Mutations in a nanobody directed at a Lachnospiraceae nucleotidyltransferase domain-containing protein

The site on this nucleotidyltransferase domain-containing protein posed a mixed chemical problem. Its helices and loops placed aromatic and aliphatic side chains among charged groups and exposed backbone, so a binder had to cover nonpolar surface without stranding polar atoms. All structures and binding outcomes described here came from prediction, and none was measured.

Target sequence: MTAQVSKIVENDFRKRLERVLYLIESYGIRYSEIGVFGSYARNDYVAASDIDLCIITDYRPGLKVSGSLREDAEELNVDIVWITPDSFQNSDSRFMTNIRKDYRRVA

Starting nanobody sequence: EVQLVESGGGLVQAGESLRLSCAASGSLSRILSMGWYRQPPGKQREGVAAILSNDRTIYAESVKGRFAISKANAKNTVYLQMNSLRPEDTAVYYCKVVDQDGIYWGQGTQVTVSS

In silico complex, binder last:
């Protein structure tokens, strides 16, 4: 492992995650759980990586609200995906299978 | 359309208190969240506190124990009680309301805390 990636980068990503979780809560989003997937969840990310985050919910808000949250999260280099609990548990799509494989719950 | 009007800002000395109010008018749908953000001089806007539709409250770590958020549903009004103010609390404070269909911001009210 490289020392730069393990410490400074790790602290930056942890702070981004904390900020985006606060952001999601401040929008009043109802959710079953929130998790990460992709390179951050696998712990194989680099400094330039985004955090891939999914919100598992049946209560997605309207397009203006979800779009605004997406834009705010993009300022933190966090990509948000909305997933229903049924899709998370039962979908056979390659996309969903890949998410479940890496998934790590953070809220 | 929806308008948010903040009031209660001003100049105070460190250790004093202020109470901010934000009244929402117009046609709001189901409110998800009401809250406060602030923008300190030369810094990015940051969240301060929010109160959710189920009355759960959230606070930024820097204000926990000093600030309290509350609401009056009949008046569509959110309040921020700010106690033990410090110079680093100096900022323009913005009210934010999220309903099912939109996001609304106030014009901002200045809070200045002198040492």
């Amino acid at each position: 492992m490289t020392a730069q990636v393990s410490k400074i980068v790790e602290n930056d990503f942890r702070k981004r995650l904390e900020r985006v979780l606060y952001l999601i809560e401040s929008y009043g989003i109802r959710y079953s759980e929130i998790g990460v997937f992709g390179s951050y969840a696998r712990n194989d990310y680099v400094a330039a990586s985004d955090i891939d985050l999914c919100i598992i919910t049946d209560y997605r808000p309207g397009l203006k609200v979800s779009g605004s949250l997406r834009e705010d999260a993009e300022e933190l280099n966090v990509d948000i995906v909305w997933i229903t609990p049924d899709s998370f548990q039962n979908s056979d799509s390659r996309f969903m299978t890949n998410i479940r494989k890496d998934y790590r719950r953070v809220a | 359309e929806v308008q948010l009007v903040e009031s209660g800002g001003g100049l105070v000395q460190a250790g004093e208190s202020l109470r901010l109010s934000c009244a929402a008018s117009g046609s709001l749908s189901r409110i998800l969240s009401m809250g406060w953000y602030r923008q300190p001089p030369g810094k990015q806007r940051e969240g301060v506190a929010a109160i959710l539709s189920n009355d759960r409250t959230i606070y930024a770590e820097s204000v926990k124990g000093r600030f309290a958020i509350s609401k009056a549903n009949a008046k569509n009004t959110v309040y921020l009680q700010m106690n033990s103010l410090r110079p680093e609390d100096t900022a323009v404070y913005y009210c934010k309301v999220v309903d099912q269909d939109g996001i609304y911001w106030g014009q901002g009210t200045q809070v200045t805390v002198s040492s």

Residues were numbered sequentially along each chain, not by an antibody scheme. Mutations always refer to the binder, and target residues are identified as such. Each design was built on, and compared with, the best one so far, called the parent sequence.

The first design carried N54F in CDR2, where the asparagine had no stable contact with the target. Were the binder to take on this mutation, the predicted result would be a loss of binding. No reliable placement on the target emerged, and since no contact had been given up, the cause was unclear.

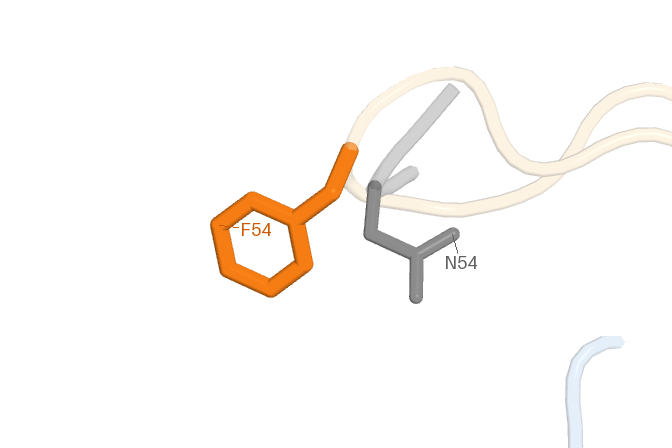
N54F, with no target residue near enough to draw; close-ups show the old side chain in gray, the new in orange and target residues in blue. Throughout, dashed lines are the polar contacts of just the one model drawn; the discussion ignores those that don't recur across predictions.

V98L lengthened a CDR3 valine that rested against target Y27 and V65. When it was made, predicted binding went down. The complex could not be modelled with confidence, and leucine's different branching may have suited this nonpolar patch poorly.

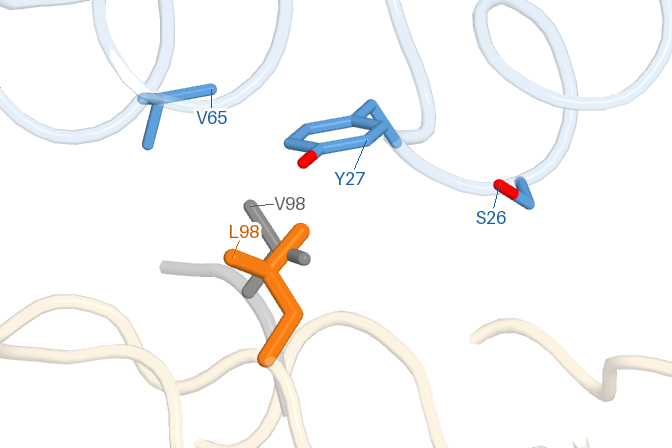
V98L beside target S26, Y27 and V65.

S33K and R56Y came together. S33, in CDR1, hydrogen-bonded to the backbone of target S26 and lay against target Y27, while R56, in CDR2, formed a salt bridge with target E25. With both mutations, the binder was expected to bind less tightly. Its position became uncertain, and disrupting either polar interaction could have been responsible.

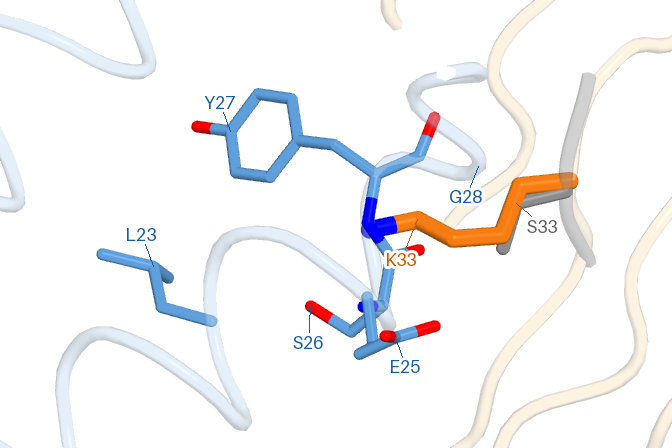
S33K laid onto the parent's pose, near target L23 and E25 to G28.

In CDR3, G102L replaced a glycine that grazed target V65, and I103D an isoleucine that packed against target Y27, V65 and S68. The predicted result was a loss of binding. No dependable pose was found. A carboxylate on nonpolar surface was a plausible cause, although the leucine could also have contributed.

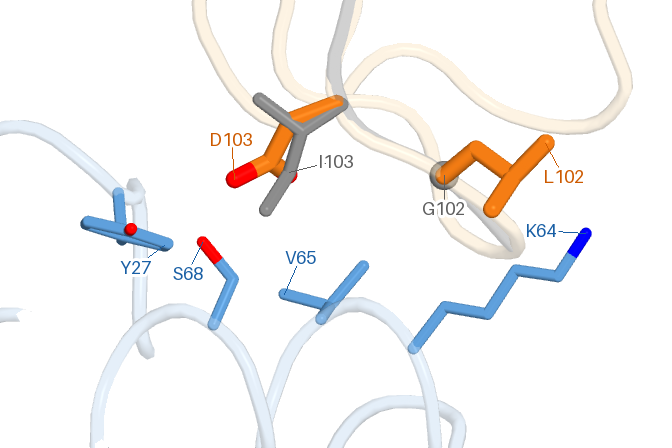
G102L and I103D laid onto the parent's pose, near target Y27, K64, V65 and S68.

L32M altered a CDR1 leucine lying on target G28, and V98T altered the valine on target Y27 and V65. Predicted binding stayed about level. M32 reached target G28, I29 and P61, whereas T98 retained only target V65, so a gain and a loss may have cancelled. The parent sequence remained the starting design.

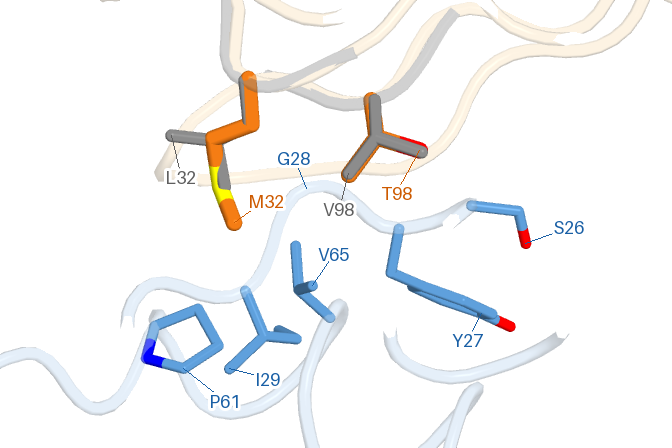
L32M and V98T with target S26 to I29, P61 and V65.

L28I changed a CDR1 residue with no persistent target contact, and I58V shortened a CDR2 residue that covered target Y22, E25 and S26. With this pair, the binder was expected to bind less tightly. The model gave no trustworthy arrangement, and an effect on CDR1 shape could not be separated from one on packing.

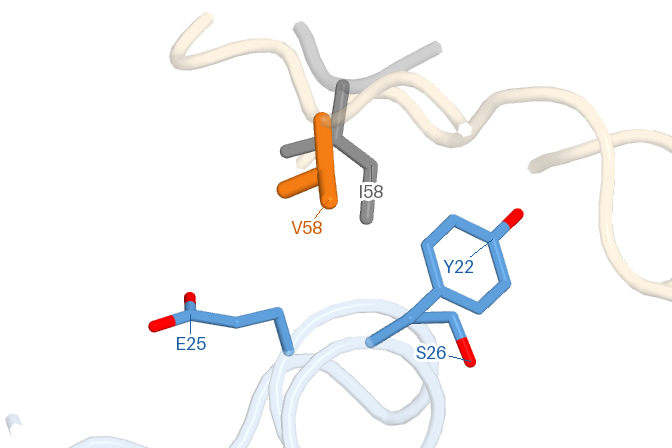
I58V beside target Y22, E25 and S26.

V98Y put an aromatic ring in place of the valine on target Y27 and V65. The predicted result was an improvement in binding. Y98 kept both partners. Framework Y37 exchanged its hydrogen bond to target S26 for packing on target Y22 and L23, and framework E46 formed a salt bridge with target R19, while L32 and A50 lost their packing. The benefit may therefore have come from a wider readjustment of the interface. This design became the parent sequence.

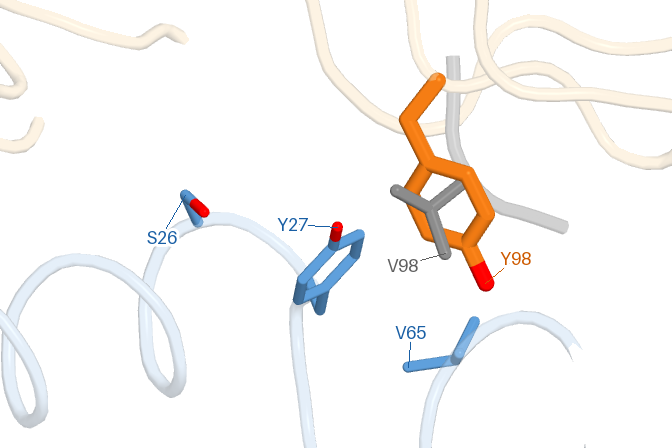
V98Y with target S26, Y27 and V65.

I58K and Y98G followed, at residues that packed on target Y22 and E25 and on target Y27 and V65, respectively. Predicted binding went down sharply. No convincing complex remained, perhaps because one nonpolar contact had been made charged and the other had lost its side chain entirely.

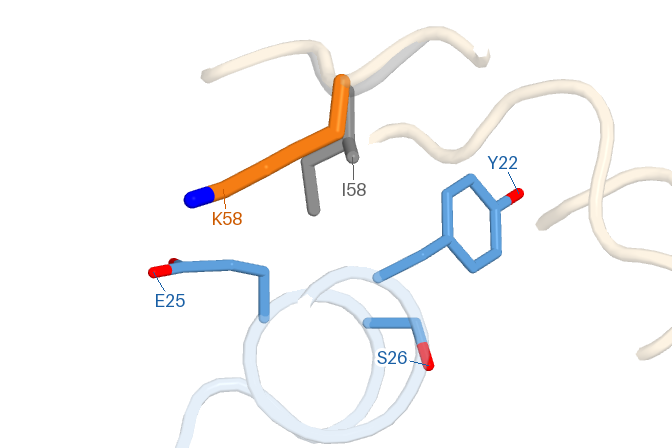
I58K laid onto the parent's pose, near target Y22, E25 and S26.

L52G removed a CDR2 side chain that leaned on target S26. With it, the binder was expected to bind far less tightly. Its placement was unresolved. Besides giving up the contact, glycine may have made the start of CDR2 too flexible.

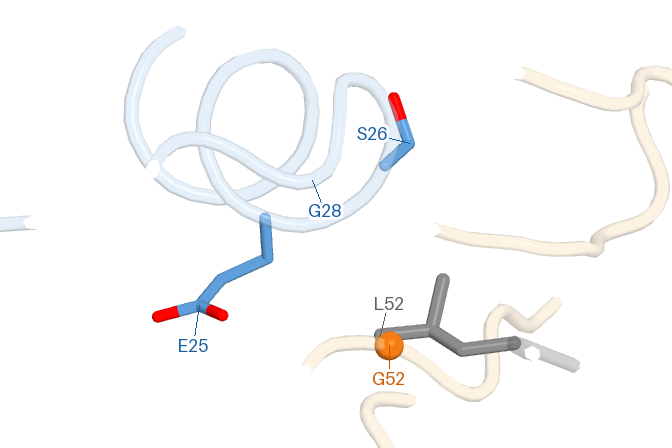
L52G near target E25, S26 and G28.

L52S replaced the same leucine on target S26, together with I58V at the isoleucine on target Y22 and E25. The predicted result was an improvement in binding, and the pose shifted. S52 only brushed target G28, while V58 covered target Y22, E25 and S26. L32 and A50 regained their packing and Y98 met target S26, as the new contacts of Y37 and E46 disappeared. Smaller side chains may have let CDR2 settle differently, with serine restraining the backbone more than glycine had. Neither mutation could be credited alone, and both entered the parent sequence.

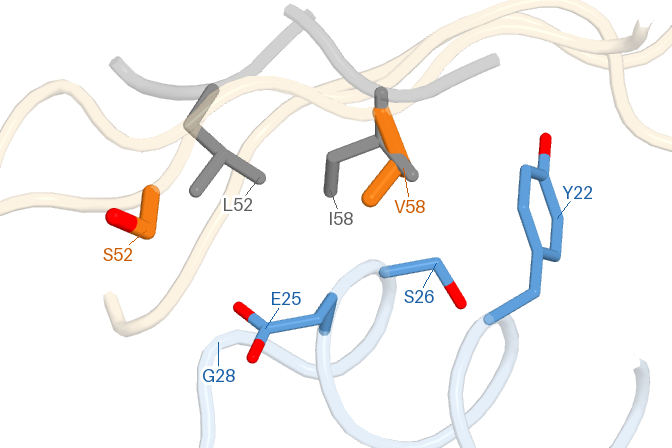
L52S and I58V with target Y22, E25, S26 and G28.

N54F was then made in this background, where the asparagine lay at the edge of target R30. Predicted binding went up. F54 packed on target G28, I29 and R30, and R56 added packing on target E25. The shifted pose had probably brought this loop within reach of the ring, which would explain why the same mutation had fared differently in the starting design. F54 was carried forward.

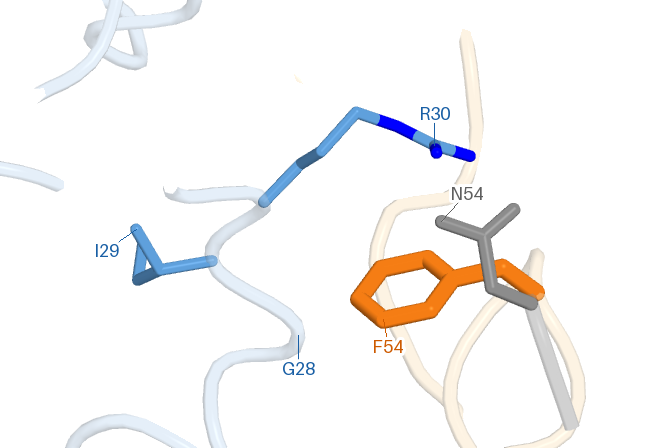
N54F with target G28, I29 and R30.

Y98V restored valine where tyrosine now lay on target S26 and Y27, and G102N replaced a glycine that skimmed target K64 and V65. With these mutations, the binder was expected to bind more tightly. V98 packed on target Y27 and V65, N102 hydrogen-bonded to target K64, and I103 picked up target Y27, although F54 left target G28. Better CDR3 packing, the new hydrogen bond or both could have accounted for the gain. The pair joined the parent sequence.

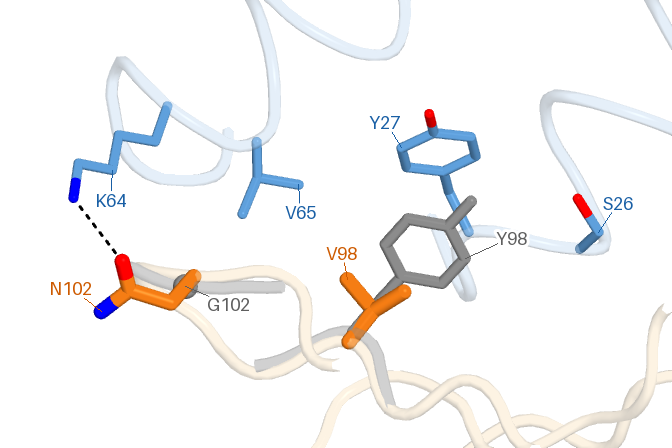
Y98V and G102N with target S26, Y27, K64 and V65.

F54D replaced the ring on target I29 and R30. It came with Q100D, at a CDR3 glutamine that hydrogen-bonded to the backbone of target R60 and, through its own backbone, to that of target G62. The predicted result was a loss of binding. D54 hardly met target R30, and D100 kept only the bond to target G62. A new hydrogen bond from R56 to the backbone of target I29 apparently did not compensate.

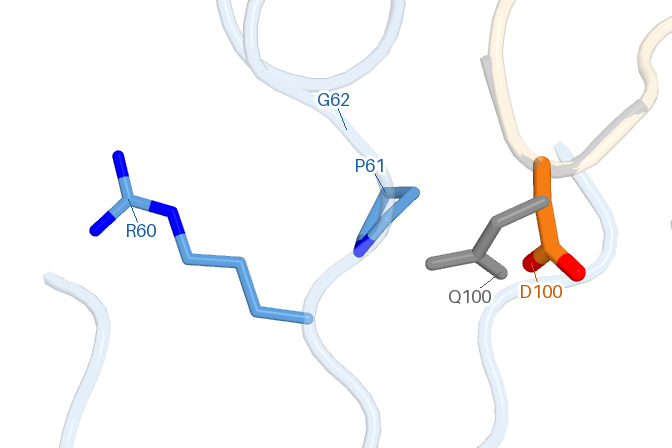
Q100D beside target R60, P61 and G62.

S33Y enlarged the serine that engaged target S26 and Y27, and I103L rearranged the side chain on target Y27 and V65. Predicted binding fell steeply. No credible pose was obtained. Crowding by tyrosine at a close backbone contact seemed likely, though the leucine was not tested separately.

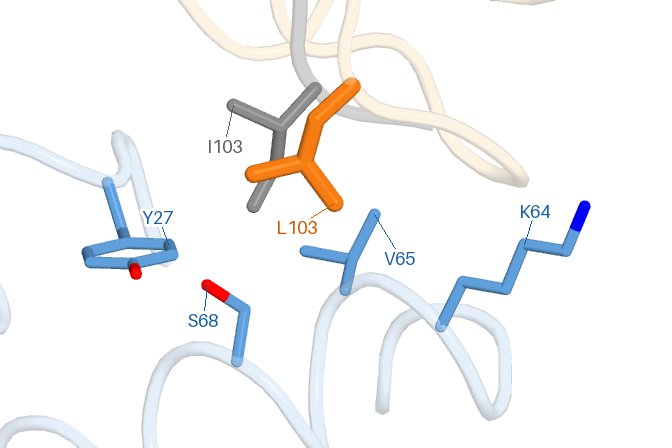
I103L near target Y27, K64, V65 and S68.

F54D was next paired with Q100E, again altering the residues on target I29 and R30 and on the backbone of target R60 and G62. The binder was expected to bind less tightly. D54 had no lasting contact, E100 kept only the bond to target G62, and R56 again reached the backbone of target I29. Glutamate matches glutamine in length but cannot donate a hydrogen bond when charged, which may explain the lost link to target R60. The absent ring could equally have caused the decline.

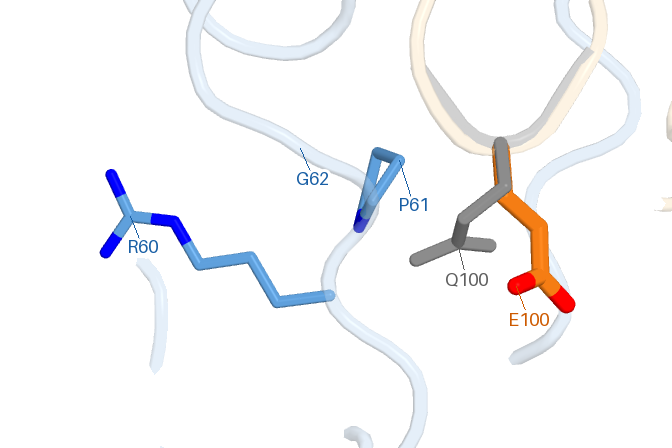
Q100E beside target R60, P61 and G62.

S33N alone changed the serine that bonded to the backbone of target S26 and lay against target Y27. The predicted result was a large loss of binding. N33 bonded instead to the backbone of target E25 and touched target S26, Y27 and G28, while V58 lost target S26. Broader contact thus did not help, suggesting that serine's small size and particular hydrogen bond mattered, in keeping with the earlier, larger replacements.

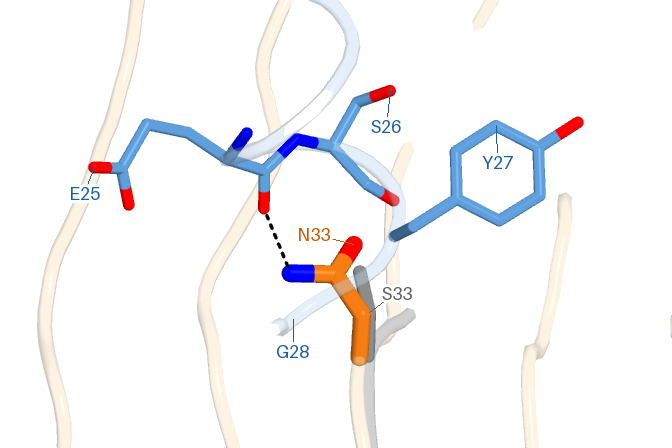
S33N with target E25, S26, Y27 and G28.

F54M exchanged the ring on target I29 and R30 for a flexible nonpolar chain. Predicted binding stayed roughly where it was. M54 packed only on target R30, and the binder's own R30 came near that like-charged residue. Neither the ring nor its contact with target I29 appeared essential, but the parent sequence kept F54.

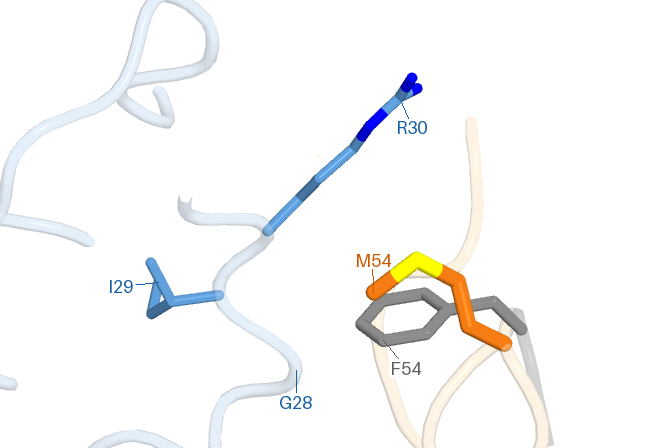
F54M with target G28, I29 and R30.

S33H and F54E altered the serine on target S26 and Y27 and the phenylalanine on target I29 and R30. With both, the binder was expected to bind much less tightly. It could not be placed with any certainty. Bulk at 33 and an acid at 54 each echoed earlier weakened designs, and their shares could not be separated.

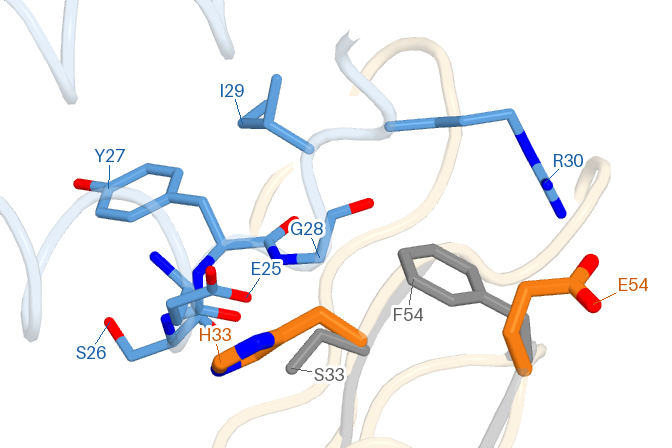
S33H and F54E laid onto the parent's pose, near target E25 to R30.

F54L replaced the ring on target I29 and R30, alongside Y59F at a CDR2 tyrosine that was only just in touch with target Y22. The predicted result was essentially no change in binding. L54 packed on target R30, and F59 remained peripheral. As with methionine, nonpolar cover of that arginine seemed sufficient. Neither mutation was retained.

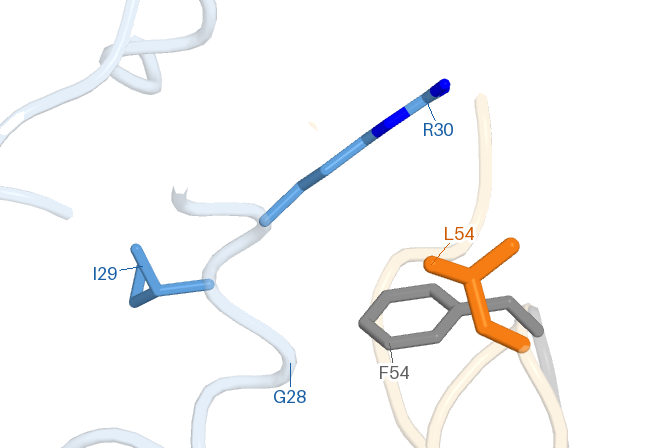
F54L with target G28, I29 and R30.

The best design overall was the one that had introduced Y98V and G102N. It differed from the start by L52S, N54F, I58V and G102N, had a confidently modelled interface, and was predicted to bind far better.

Final nanobody sequence: EVQLVESGGGLVQAGESLRLSCAASGSLSRILSMGWYRQPPGKQREGVAAISSFDRTVYAESVKGRFAISKANAKNTVYLQMNSLRPEDTAVYYCKVVDQDNIYWGQGTQVTVSS

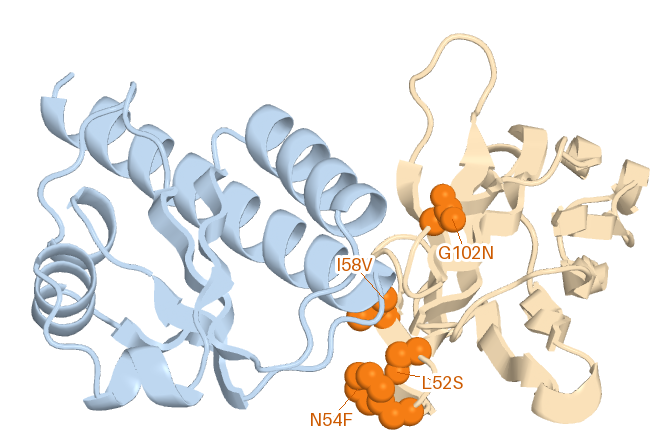
The final complex, with the target in pale blue, the binder in pale orange and side chains that differ from the start as orange spheres.

Taken together, the predictions favored a binder that fitted closely around target Y22 to R30 and reached the neighboring loop and helix with CDR3. Serine at 33, bonded to the backbone of target S26, had the clearest support. V98 and I103 supplied nonpolar cover for target Y27 and V65, although tyrosine at 98 had suited an earlier background. In CDR2, the preferred arrangement combined a small S52 with V58 on target Y22, E25 and S26, and retained the salt bridge from R56 to target E25. In that pose, position 54 favored a nonpolar side chain against target R30, whether phenylalanine, methionine or leucine. The neutral amides Q100 and N102 provided hydrogen bonds to the backbone of target R60 and to target K64, though neither was tested alone.

The predictions argued against larger residues at 33, glycine at 52 and, in the starting pose, leucine at 98. On the evidence of paired mutations only, they also disfavored acids at 54, 100 and 103, even near the target's basic residues, and lysine at 58 combined with glycine at 98. These preferences could depend on the pose, so a mutation rejected in one background merited another test once the binder had moved.